Edits to a minibinder against a Hadesarchaea SCP2 domain-containing protein

The target is an SCP2 domain-containing protein from a Hadesarchaea archaeon.

Target sequence: MPGVESELFLAGMRSFVNVLLSNVEADPQFQEKTRGKDFSLCNVIRVPPSFREKGIEDAYLRLRLSEGKVEAEVATSLPQADVVLEGDWETWKRVISGQEELSNAVVEGKIQVTQGAEKMDFEIISLVANAMMRSTVPLDVFKLIEPS

Starting binder sequence: SKEIAREAIDRVVEFYGEGLESSVVRRIVAEAREVVEGGDEAARKALRKSKTPREQSAFMTVVNIVKAAQ

The predicted pose of the binder on its target:
Amino acid sequence: MPGVESELFLAGMRSFVNVLLSNVEADPQFQEKTRGKDFSLCNVIRVPPSFREKGIEDAYLRLRLSEGKVEAEVATSLPQADVVLEGDWETWKRVISGQEELSNAVVEGKIQVTQGAEKMDFEIISLVANAMMRSTVPLDVFKLIEPS
Amino acid sequence: SKEIAREAIDRVVEFYGEGLESSVVRRIVAEAREVVEGGDEAARKALRKSKTPREQSAFMTVVNIVKAAQ
């Protein structure tokens, strides 16, 4: 049953996605390079056992480029996406904070391309990764959930 | 549920109140509740208005808790 920690986790993830969306909407290079593209990406964040003990489940962060628009959402089950990247909570934190390159995490198997490897658009995925690194302010809220 | 959302907001207020004055946190929470009624565009405009990064985090977290409870 979802409780307060689950609600805080989802609110934090949604806040991260909202800031990410705001940042890409305000980025003229992102807008120029993605104009006319039709592409969707889902990042699957596998939560550790300590989160599951608190009723927290895996998060599914989806970004979609369509008809000149960028949409982003948090889901509780795997949505449809062209490319799916899956990794654990700690790996995603290192990638998002710039402590580890996404490409290295994929090569080392820490982040797995579980769907759509043939549809990878490395330019767009790199643009999204860079935007994620600029969107980390809401991550402070996760201190309410993580062990210190 | 509304009870879970209230408890979640209380935890956010307590957490951010250690780094912000409690009156500032309460105004941010009140603003967040108000802008949910005005829709996503209102929340986006409010997020960009005169907020430090920590205030933005508190604001968006409360907005998303309230939205999830509707």
């Amino acid at each position: 049953m979802p409780g307060v920690e689950s609600e805080l986790f989802l609110a934090g993830m949604r806040s991260f996605v909202n800031v990410l969306l705001s940042n890409v909407e305000a980025d003229p290079q992102f807008q120029e390079k993605t104009r006319g593209k039709d592409f969707s990406l889902c990042n699957v964040i596998r939560v550790p056992p300590s989160f599951r003990e608190k009723g927290i489940e895996d998060a599914y962060l989806r970004l979609r480029l369509s008809e000149g628009k960028v949409e982003a959402e948090v889901a509780t089950s795997l949505p449809q996406a062209d490319v799916v990247l899956e990794g654990d909570w700690e790996t995603w934190k290192r990638v998002i904070s710039g402590q580890e390159e996404l490409s290295n995490a994929v090569v080392e198997g820490k982040i797995q391309v579980t769907q759509g490897a043939e549809k990878m658009d490395f330019e767009i995925i790199s643009l999204v990764a860079n935007a994620m690194m600029r969107s980390t302010v809401p991550l402070d809220v996760f201190k309410l959930i993580e062990p210190s | 549920s509304k009870e879970i959302a209230r408890e979640a907001i209380d935890r956010v207020v307590e957490f951010y109140g250690e780094g912000l004055e409690s009156s500032v946190v309460r105004r941010i929470v009140a603003e967040a509740r108000e802008v949910v009624e005005g829709g996503d565009e209102a929340a986006r405009k409010a997020l960009r208005k005169s907020k430090t990064p920590r205030e933005q985090s508190a604001f968006m977290t409360v907005v998303n808790i309230v939205k999830a409870a509707q």

All structures and binding effects described here come from computation, not measurement.

Trial 1. The predicted effect of R54K on binding is neutral. R54, on binder helix 4, only grazes target D140, and K54 keeps no lasting contact with the target. The edit preserves the positive charge and gives up a marginal interaction, which probably explains the small response. The starting design remains the template, the best design so far and the one that receives the next edits.

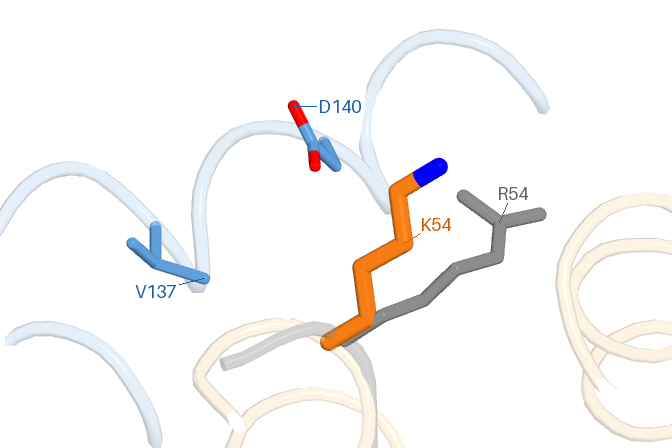
R54K near target V137 and D140, with the old side chain in gray, the new one in orange and target residues in blue. Dashes in these pictures mark polar contacts in a single prediction; some don't hold up in repeat predictions, and the text doesn't count them.

Trial 2. Predicted effect on affinity, S57R with T61N: strongly detrimental. In the template, S57 on helix 4 rests against target V137, and the backbone of T61 hydrogen-bonds to target S15. The variant cannot be placed reliably on the target, so its contacts are unknown. A long, charged arginine may fit poorly where a small serine meets a hydrophobic neighbor, but T61N could also be responsible. Neither edit is kept.

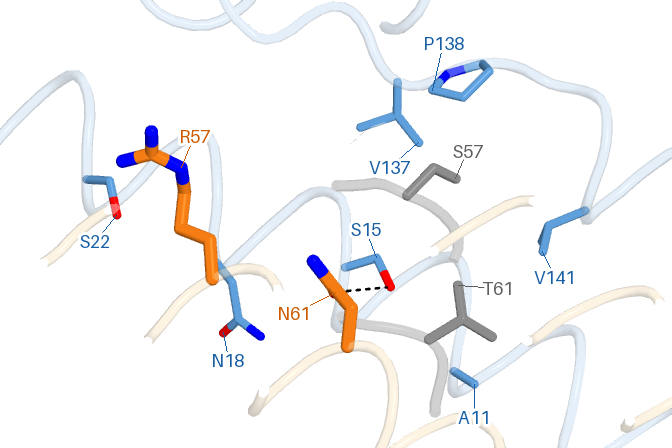
S57R and T61N with nearby target residues, including S15, V137 and V141.

Trial 3. Incorporating N64W and A68Q is expected to reduce affinity sharply. N64, on helix 4, lies against target A11 and R14 and hydrogen-bonds to target S15 and N18, while A68 just reaches target E7 and R14. No dependable binding arrangement emerges for the variant. Tryptophan is much larger than asparagine and probably cannot reproduce its hydrogen bonds, although the effect of A68Q cannot be separated out. The template is unchanged.

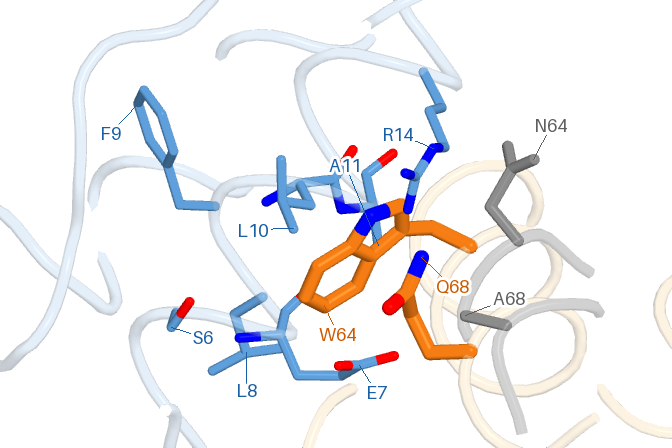
N64W and A68Q near target E7, A11 and R14, with the variant laid onto the earlier design's pose.

Trial 4. The modelled effect of N64E and A68S on binding is neutral. E64 retains the contacts with target A11 and R14 and the hydrogen bond to target N18, but now touches target S15 without bonding to it. S68 replaces alanine's faint contacts with a hydrogen bond to target E7. Elsewhere, binder Y16 bonds to the backbone of target V141 and binder I65 reaches target E7, while binder R11 leaves target L8. Glutamate appears to be a workable polar substitute at position 64, but the pair is not adopted.

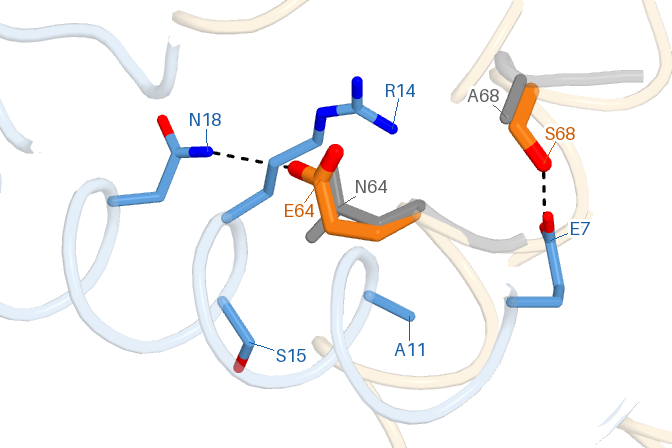
N64E and A68S beside target E7, A11, R14, S15 and N18.

Trial 5. Computed effect on affinity, F15L with P53L: strongly detrimental. F15, on binder helix 1, sits against target D140, K143 and L144, and P53, on helix 4, meets target V137. The variant's position on the target is uncertain. Leucine offers less surface than the aromatic ring, and replacing proline may alter the local backbone, so either edit could account for the loss. Both are discarded.

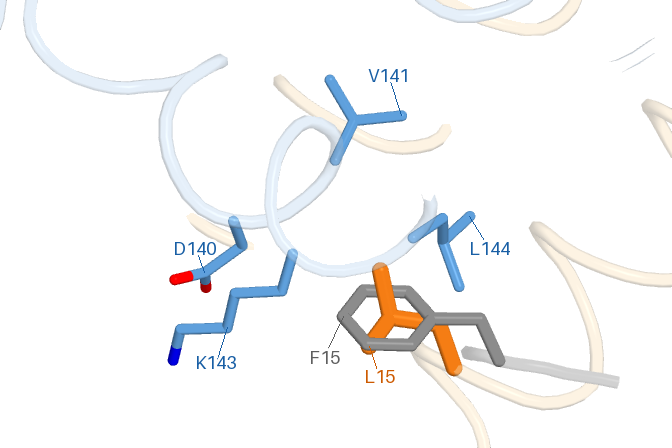
F15L beside target D140, V141, K143 and L144.

Trial 6. Incorporating A68V is predicted to reduce affinity. Where alanine only skims target E7 and R14, valine makes firm contact with target E7, and binder R11 gains a hydrogen bond to the backbone of target L144. These additions do not explain the decline. Possibly a branched, nonpolar side chain suits the helix and the neighboring acid less well than alanine or serine does. The template keeps A68.

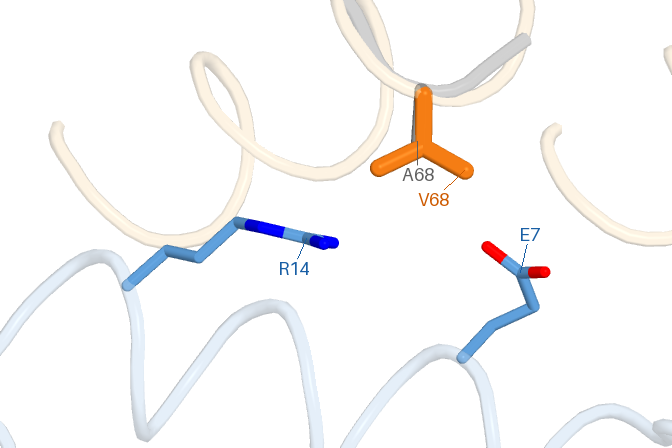
A68V near target E7 and R14.

Trial 7. The predicted effect of A58F on binding is favorable. Neither alanine nor phenylalanine at this helix 4 position holds a contact with the target. The changes occur elsewhere: binder Y16 settles against target V141 and binder L47 against target V19, while binder R11 loses target L8. The benefit therefore seems indirect, perhaps because the ring adjusts how the binder's helices fit together. The A58F variant becomes the template.

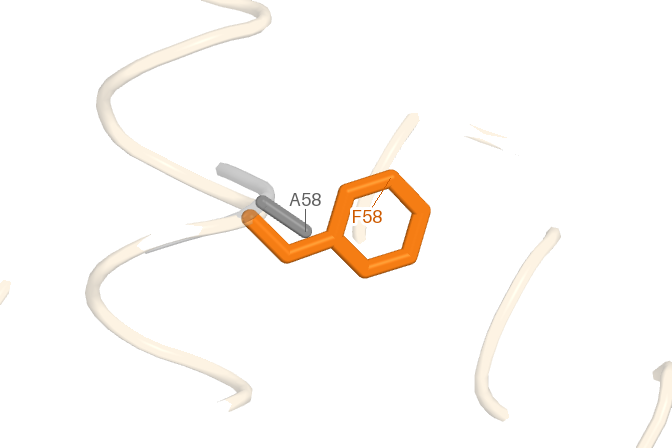
A58F, with no target residue close enough to be drawn.

Trial 8. Expected effect on affinity, L47R with R48K: strongly detrimental. Both positions are on binder helix 3, where L47 touches target V19 and R48 lies against target S22, hydrogen-bonding to its side chain and backbone. Neither replacement maintains a target contact. Binder R44 also loses its salt bridge to target E25, although binder R11 regains target L8. Helix 3 appears to disengage, possibly because a charge replaces leucine beside a hydrophobic residue, but the edits are not tested separately. Neither is retained.

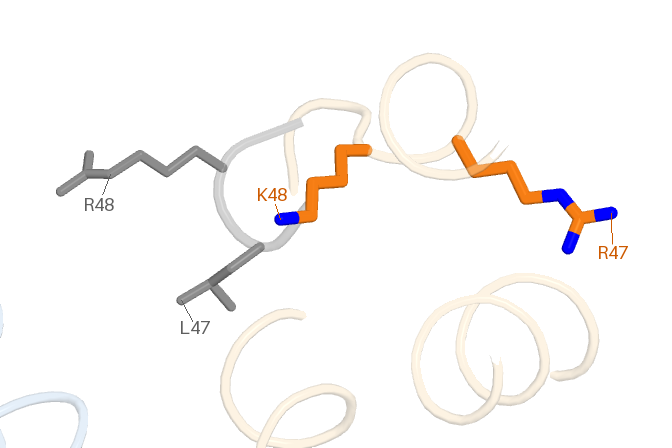
L47R and R48K, with the old binder laid onto the new pose and no target residue close enough to be drawn.

Trial 9. Incorporating R11L and R48H is not expected to alter affinity appreciably. R11, on helix 1, contacts target V4 and forms a salt bridge with target E5, whereas L11 only brushes target V4, L8 and L144. H48 keeps a hydrogen bond to target S22 but loses arginine's other interactions there. Unless the edits offset each other, neither arginine seems essential, perhaps because polar contacts exposed to water yield little net gain. The template stays as it is.

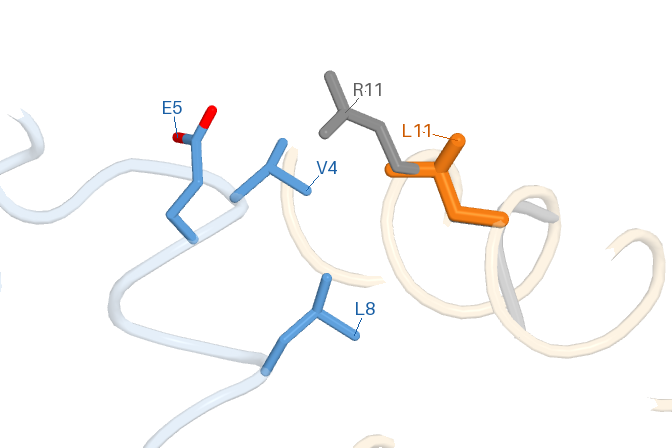
R11L beside target V4, E5 and L8.

Trial 10. The computed effect of A8I and L47N on binding is strongly detrimental. In the template, A8 on helix 1 fits against target L8, and L47 against target V19. No reliable complex is obtained for the variant. Isoleucine may crowd a site suited to alanine, and asparagine, like arginine in trial 8, puts a polar group in place of a hydrophobic contact. The loss cannot be assigned to one edit, and both are dropped.

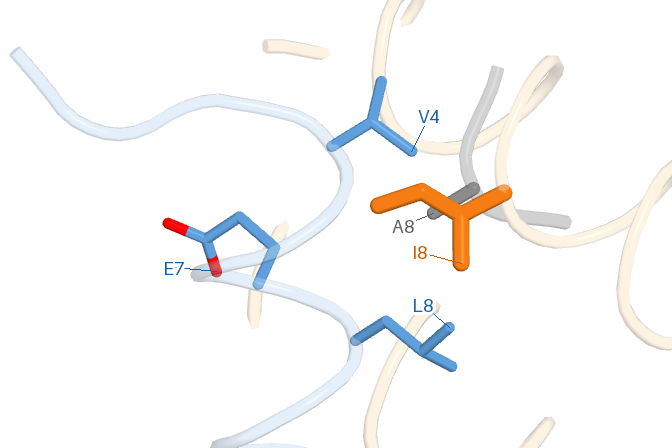
A8I beside target V4, E7 and L8.

Trial 11. Predicted effect on affinity, V12Y with S57Y: strongly detrimental. V12, on helix 1, has only slight contact with target L8 and L144, while Y12 presses against both and against target V141. S57 touches target V137 and P138 and bonds to the V137 backbone. Y57 spreads further, over target S15, F16, V19 and T136, and bonds to the backbone of target S135 instead. Binder R54 gains a salt bridge to target D140, but binder Y16 loses target V141 and binder P53 loses target V137. Despite their extra contacts, the rings may disturb the existing fit. They are not kept.

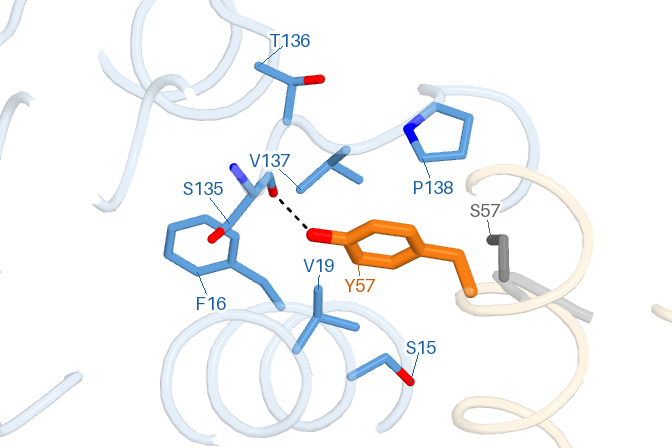
S57Y among target S15, F16, V19, S135, T136, V137 and P138.

Trial 12. Incorporating A8M and I65F is predicted to reduce affinity greatly. Binder A8 faces target L8, and I65, on helix 4, faces target A11. The variant yields no trustworthy placement. Both edits add bulk against the same target helix, so crowding is a plausible cause. This agrees with trial 10, although position 8 is edited alone in neither case. The template is retained.

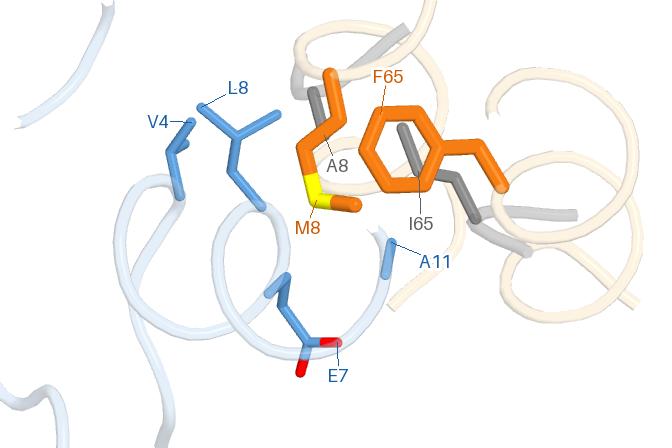
A8M and I65F near target V4, E7, L8 and A11.

Trial 13. The expected effect of Y16K and R44F on binding is strongly detrimental. Y16, on helix 1, lies against target V141, and R44, on helix 3, contacts target L21 and pairs with the charge of target E25. How the variant would sit on the target is unresolved. Lysine brings a charge to a hydrophobic contact and phenylalanine cannot form the salt bridge, so either could contribute. Neither edit is carried forward.

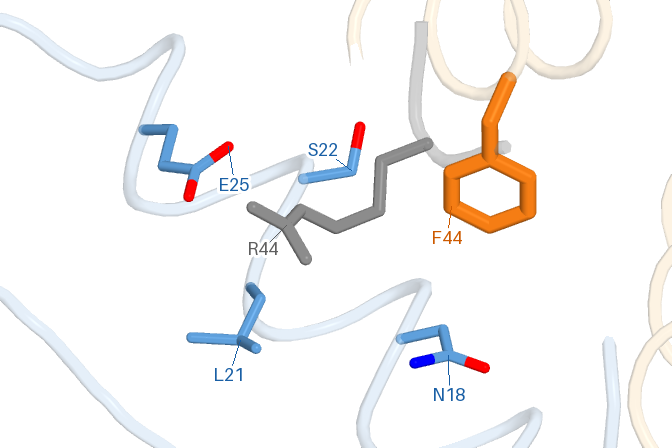
R44F near target N18, L21, S22 and E25, with the variant laid onto the earlier design's pose.

Trial 14. Effect on affinity, E7A: essentially none expected. Binder E7, on helix 1, rests on target V4, which the shorter alanine scarcely reaches. Binder R11 shifts its contact from target V4 to target L8. The glutamate has no charged partner on the target and appears to contribute little. The template keeps E7.

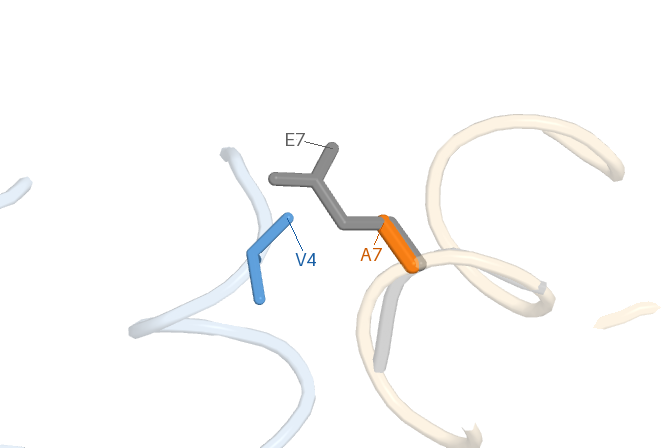
E7A beside target V4.

Trial 15. Incorporating V12L and T61V is predicted to boost affinity. L12 turns valine's loose approach to target L8 into a firm contact. V61 meets target V141, and the backbone hydrogen bond from this position to target S15 is lost. Binder I65 extends its contacts to target E7 and L8, while binder L47 leaves target V19. A slightly longer aliphatic side chain and a methyl group in place of a hydroxyl plausibly improve the hydrophobic fit with little added bulk. The credit is shared, and both edits enter the template.

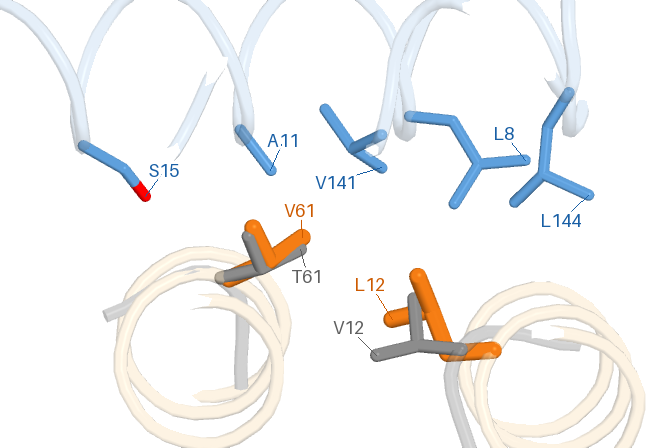
V12L and T61V among target L8, A11, S15, V141 and L144.

Trial 16. The modelled effect of R48Y and N64E on binding is favorable. In the current template R48 no longer holds a target contact, whereas Y48 lies against target V19, restoring a nonpolar contact for helix 3. As in trial 4, E64 touches target A11, R14 and S15 and bonds to target N18, giving up asparagine's bond to S15. The backbone of binder V61 regains its hydrogen bond to target S15. The earlier neutral result with N64E hints that tyrosine drives the gain, but neither edit is isolated. Both join the template.

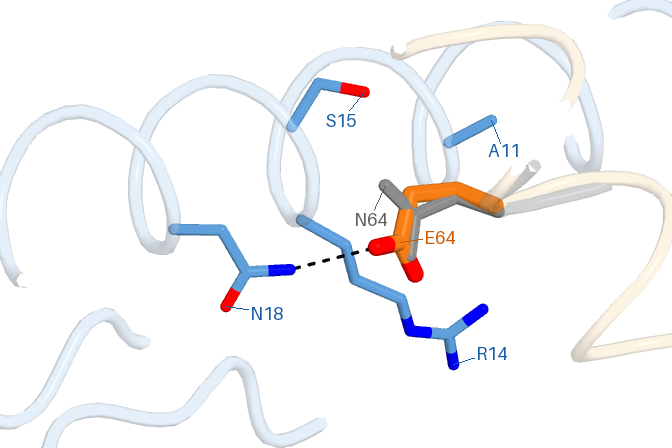
N64E beside target A11, R14, S15 and N18.

Trial 17. Computed effect on affinity, I65R: strongly detrimental. Binder I65 nestles against target E7, L8 and A11, and with arginine in its place no credible binding arrangement is found. Although the target's E7 offers an opposite charge nearby, the site appears to need a compact hydrophobic side chain, a reading that also fits the I65F variant. The template keeps I65.

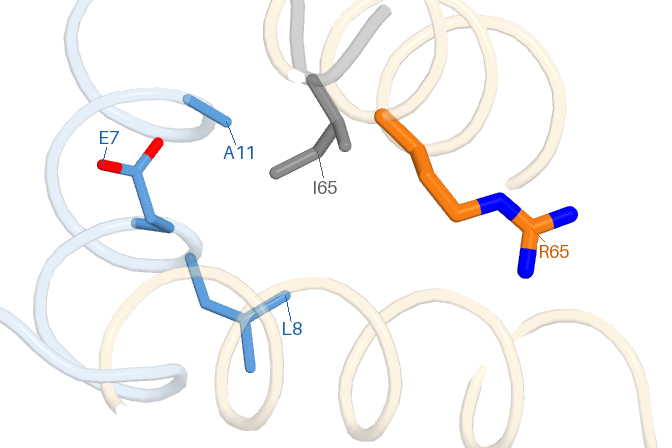
I65R near target E7, L8 and A11, with the variant laid onto the earlier design's pose.

Trial 18. Incorporating L12F is expected to reduce affinity sharply. L12 contacts target L8, and F12 additionally reaches target V141 and L144. Binder Y16 gains contact with target D140 but loses its hydrogen bond to the backbone of target V141. Binder I4 also leaves target V4, and binder Y48 leaves target V19. As with tyrosine in trial 11, an aromatic ring here seems to overfill the site and displace other parts of the interface. L12 is retained.

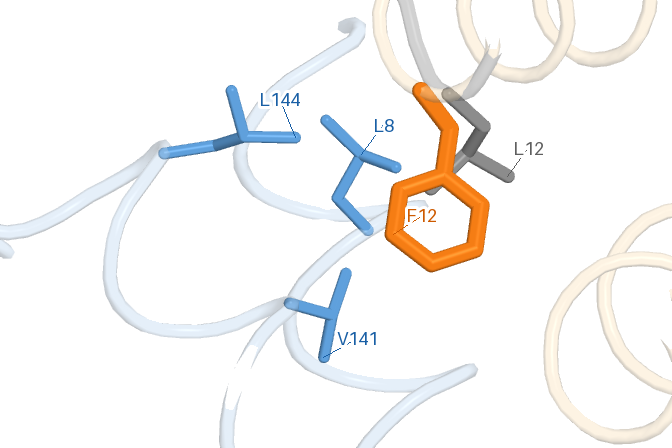
L12F among target L8, V141 and L144.

Trial 19. The predicted effect of F15K and V61M on binding is strongly detrimental. F15 covers target K143 and L144, whereas K15 only grazes L144 and brings a like charge toward K143. M61 keeps the contact with target V141 and reaches target L8, A11 and G12, but loses the backbone bond to target S15. Binder Y16 loses its bond to target V141, and binder S57 trades its contact and bond with target V137 for contact with target P138. Loss of the ring, crowding by methionine or both may be responsible. Neither edit is adopted.

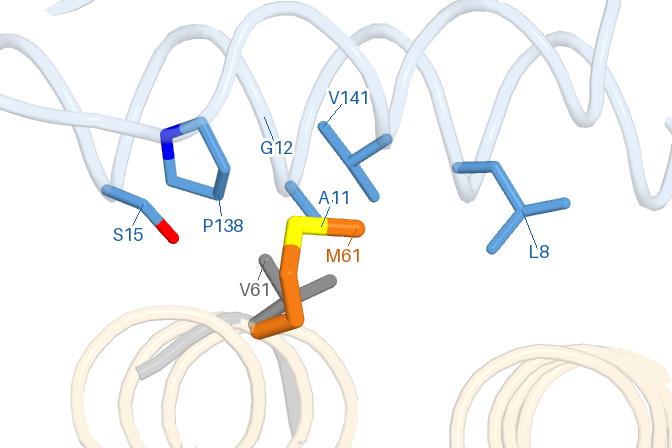
V61M among target L8, A11, G12, S15, P138 and V141.

The best design is the template from trial 16, carrying V12L, R48Y, A58F, T61V and N64E. Its interface is modelled with confidence, and it is predicted to bind far better than the starting design.

Final binder sequence: SKEIAREAIDRLVEFYGEGLESSVVRRIVAEAREVVEGGDEAARKALYKSKTPREQSFFMVVVEIVKAAQ

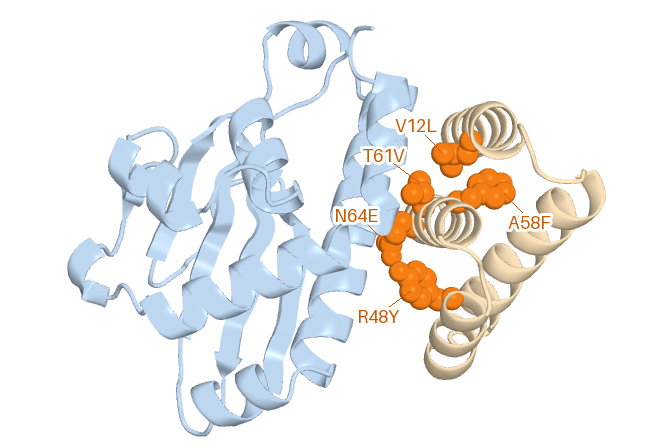
The final complex, with the target in pale blue, the binder in pale orange and side chains that differ from the start as orange spheres.

The predictions favor a close hydrophobic fit over target L8, A11 and V141, supplied by small or medium side chains: binder A8, L12, V61 and I65. Around these, the preferred design places aromatic residues, with binder F15 on target K143 and L144, Y16 bonding to the backbone of target V141, and Y48 on target V19. Phenylalanine at binder position 58 is favored despite lying off the interface.

Polar contacts complete the preferred site, with a small serine at binder position 57 bonding to the backbone of target V137, the backbone at positions 60 and 61 bonding to target S15, and glutamate or asparagine at position 64 bonding to target N18. Binder positions 7, 11 and 54 appear more tolerant.

The clearest things to avoid, each tested alone, are phenylalanine at binder position 12, arginine at 65 and, less severely, valine at 68. Paired edits also caution against large side chains at 8, 57, 61 and 64, polar ones at 47, and loss of the rings at 15 and 16. For this target, the predictions favor side chains that fill the available space without displacing neighboring contacts.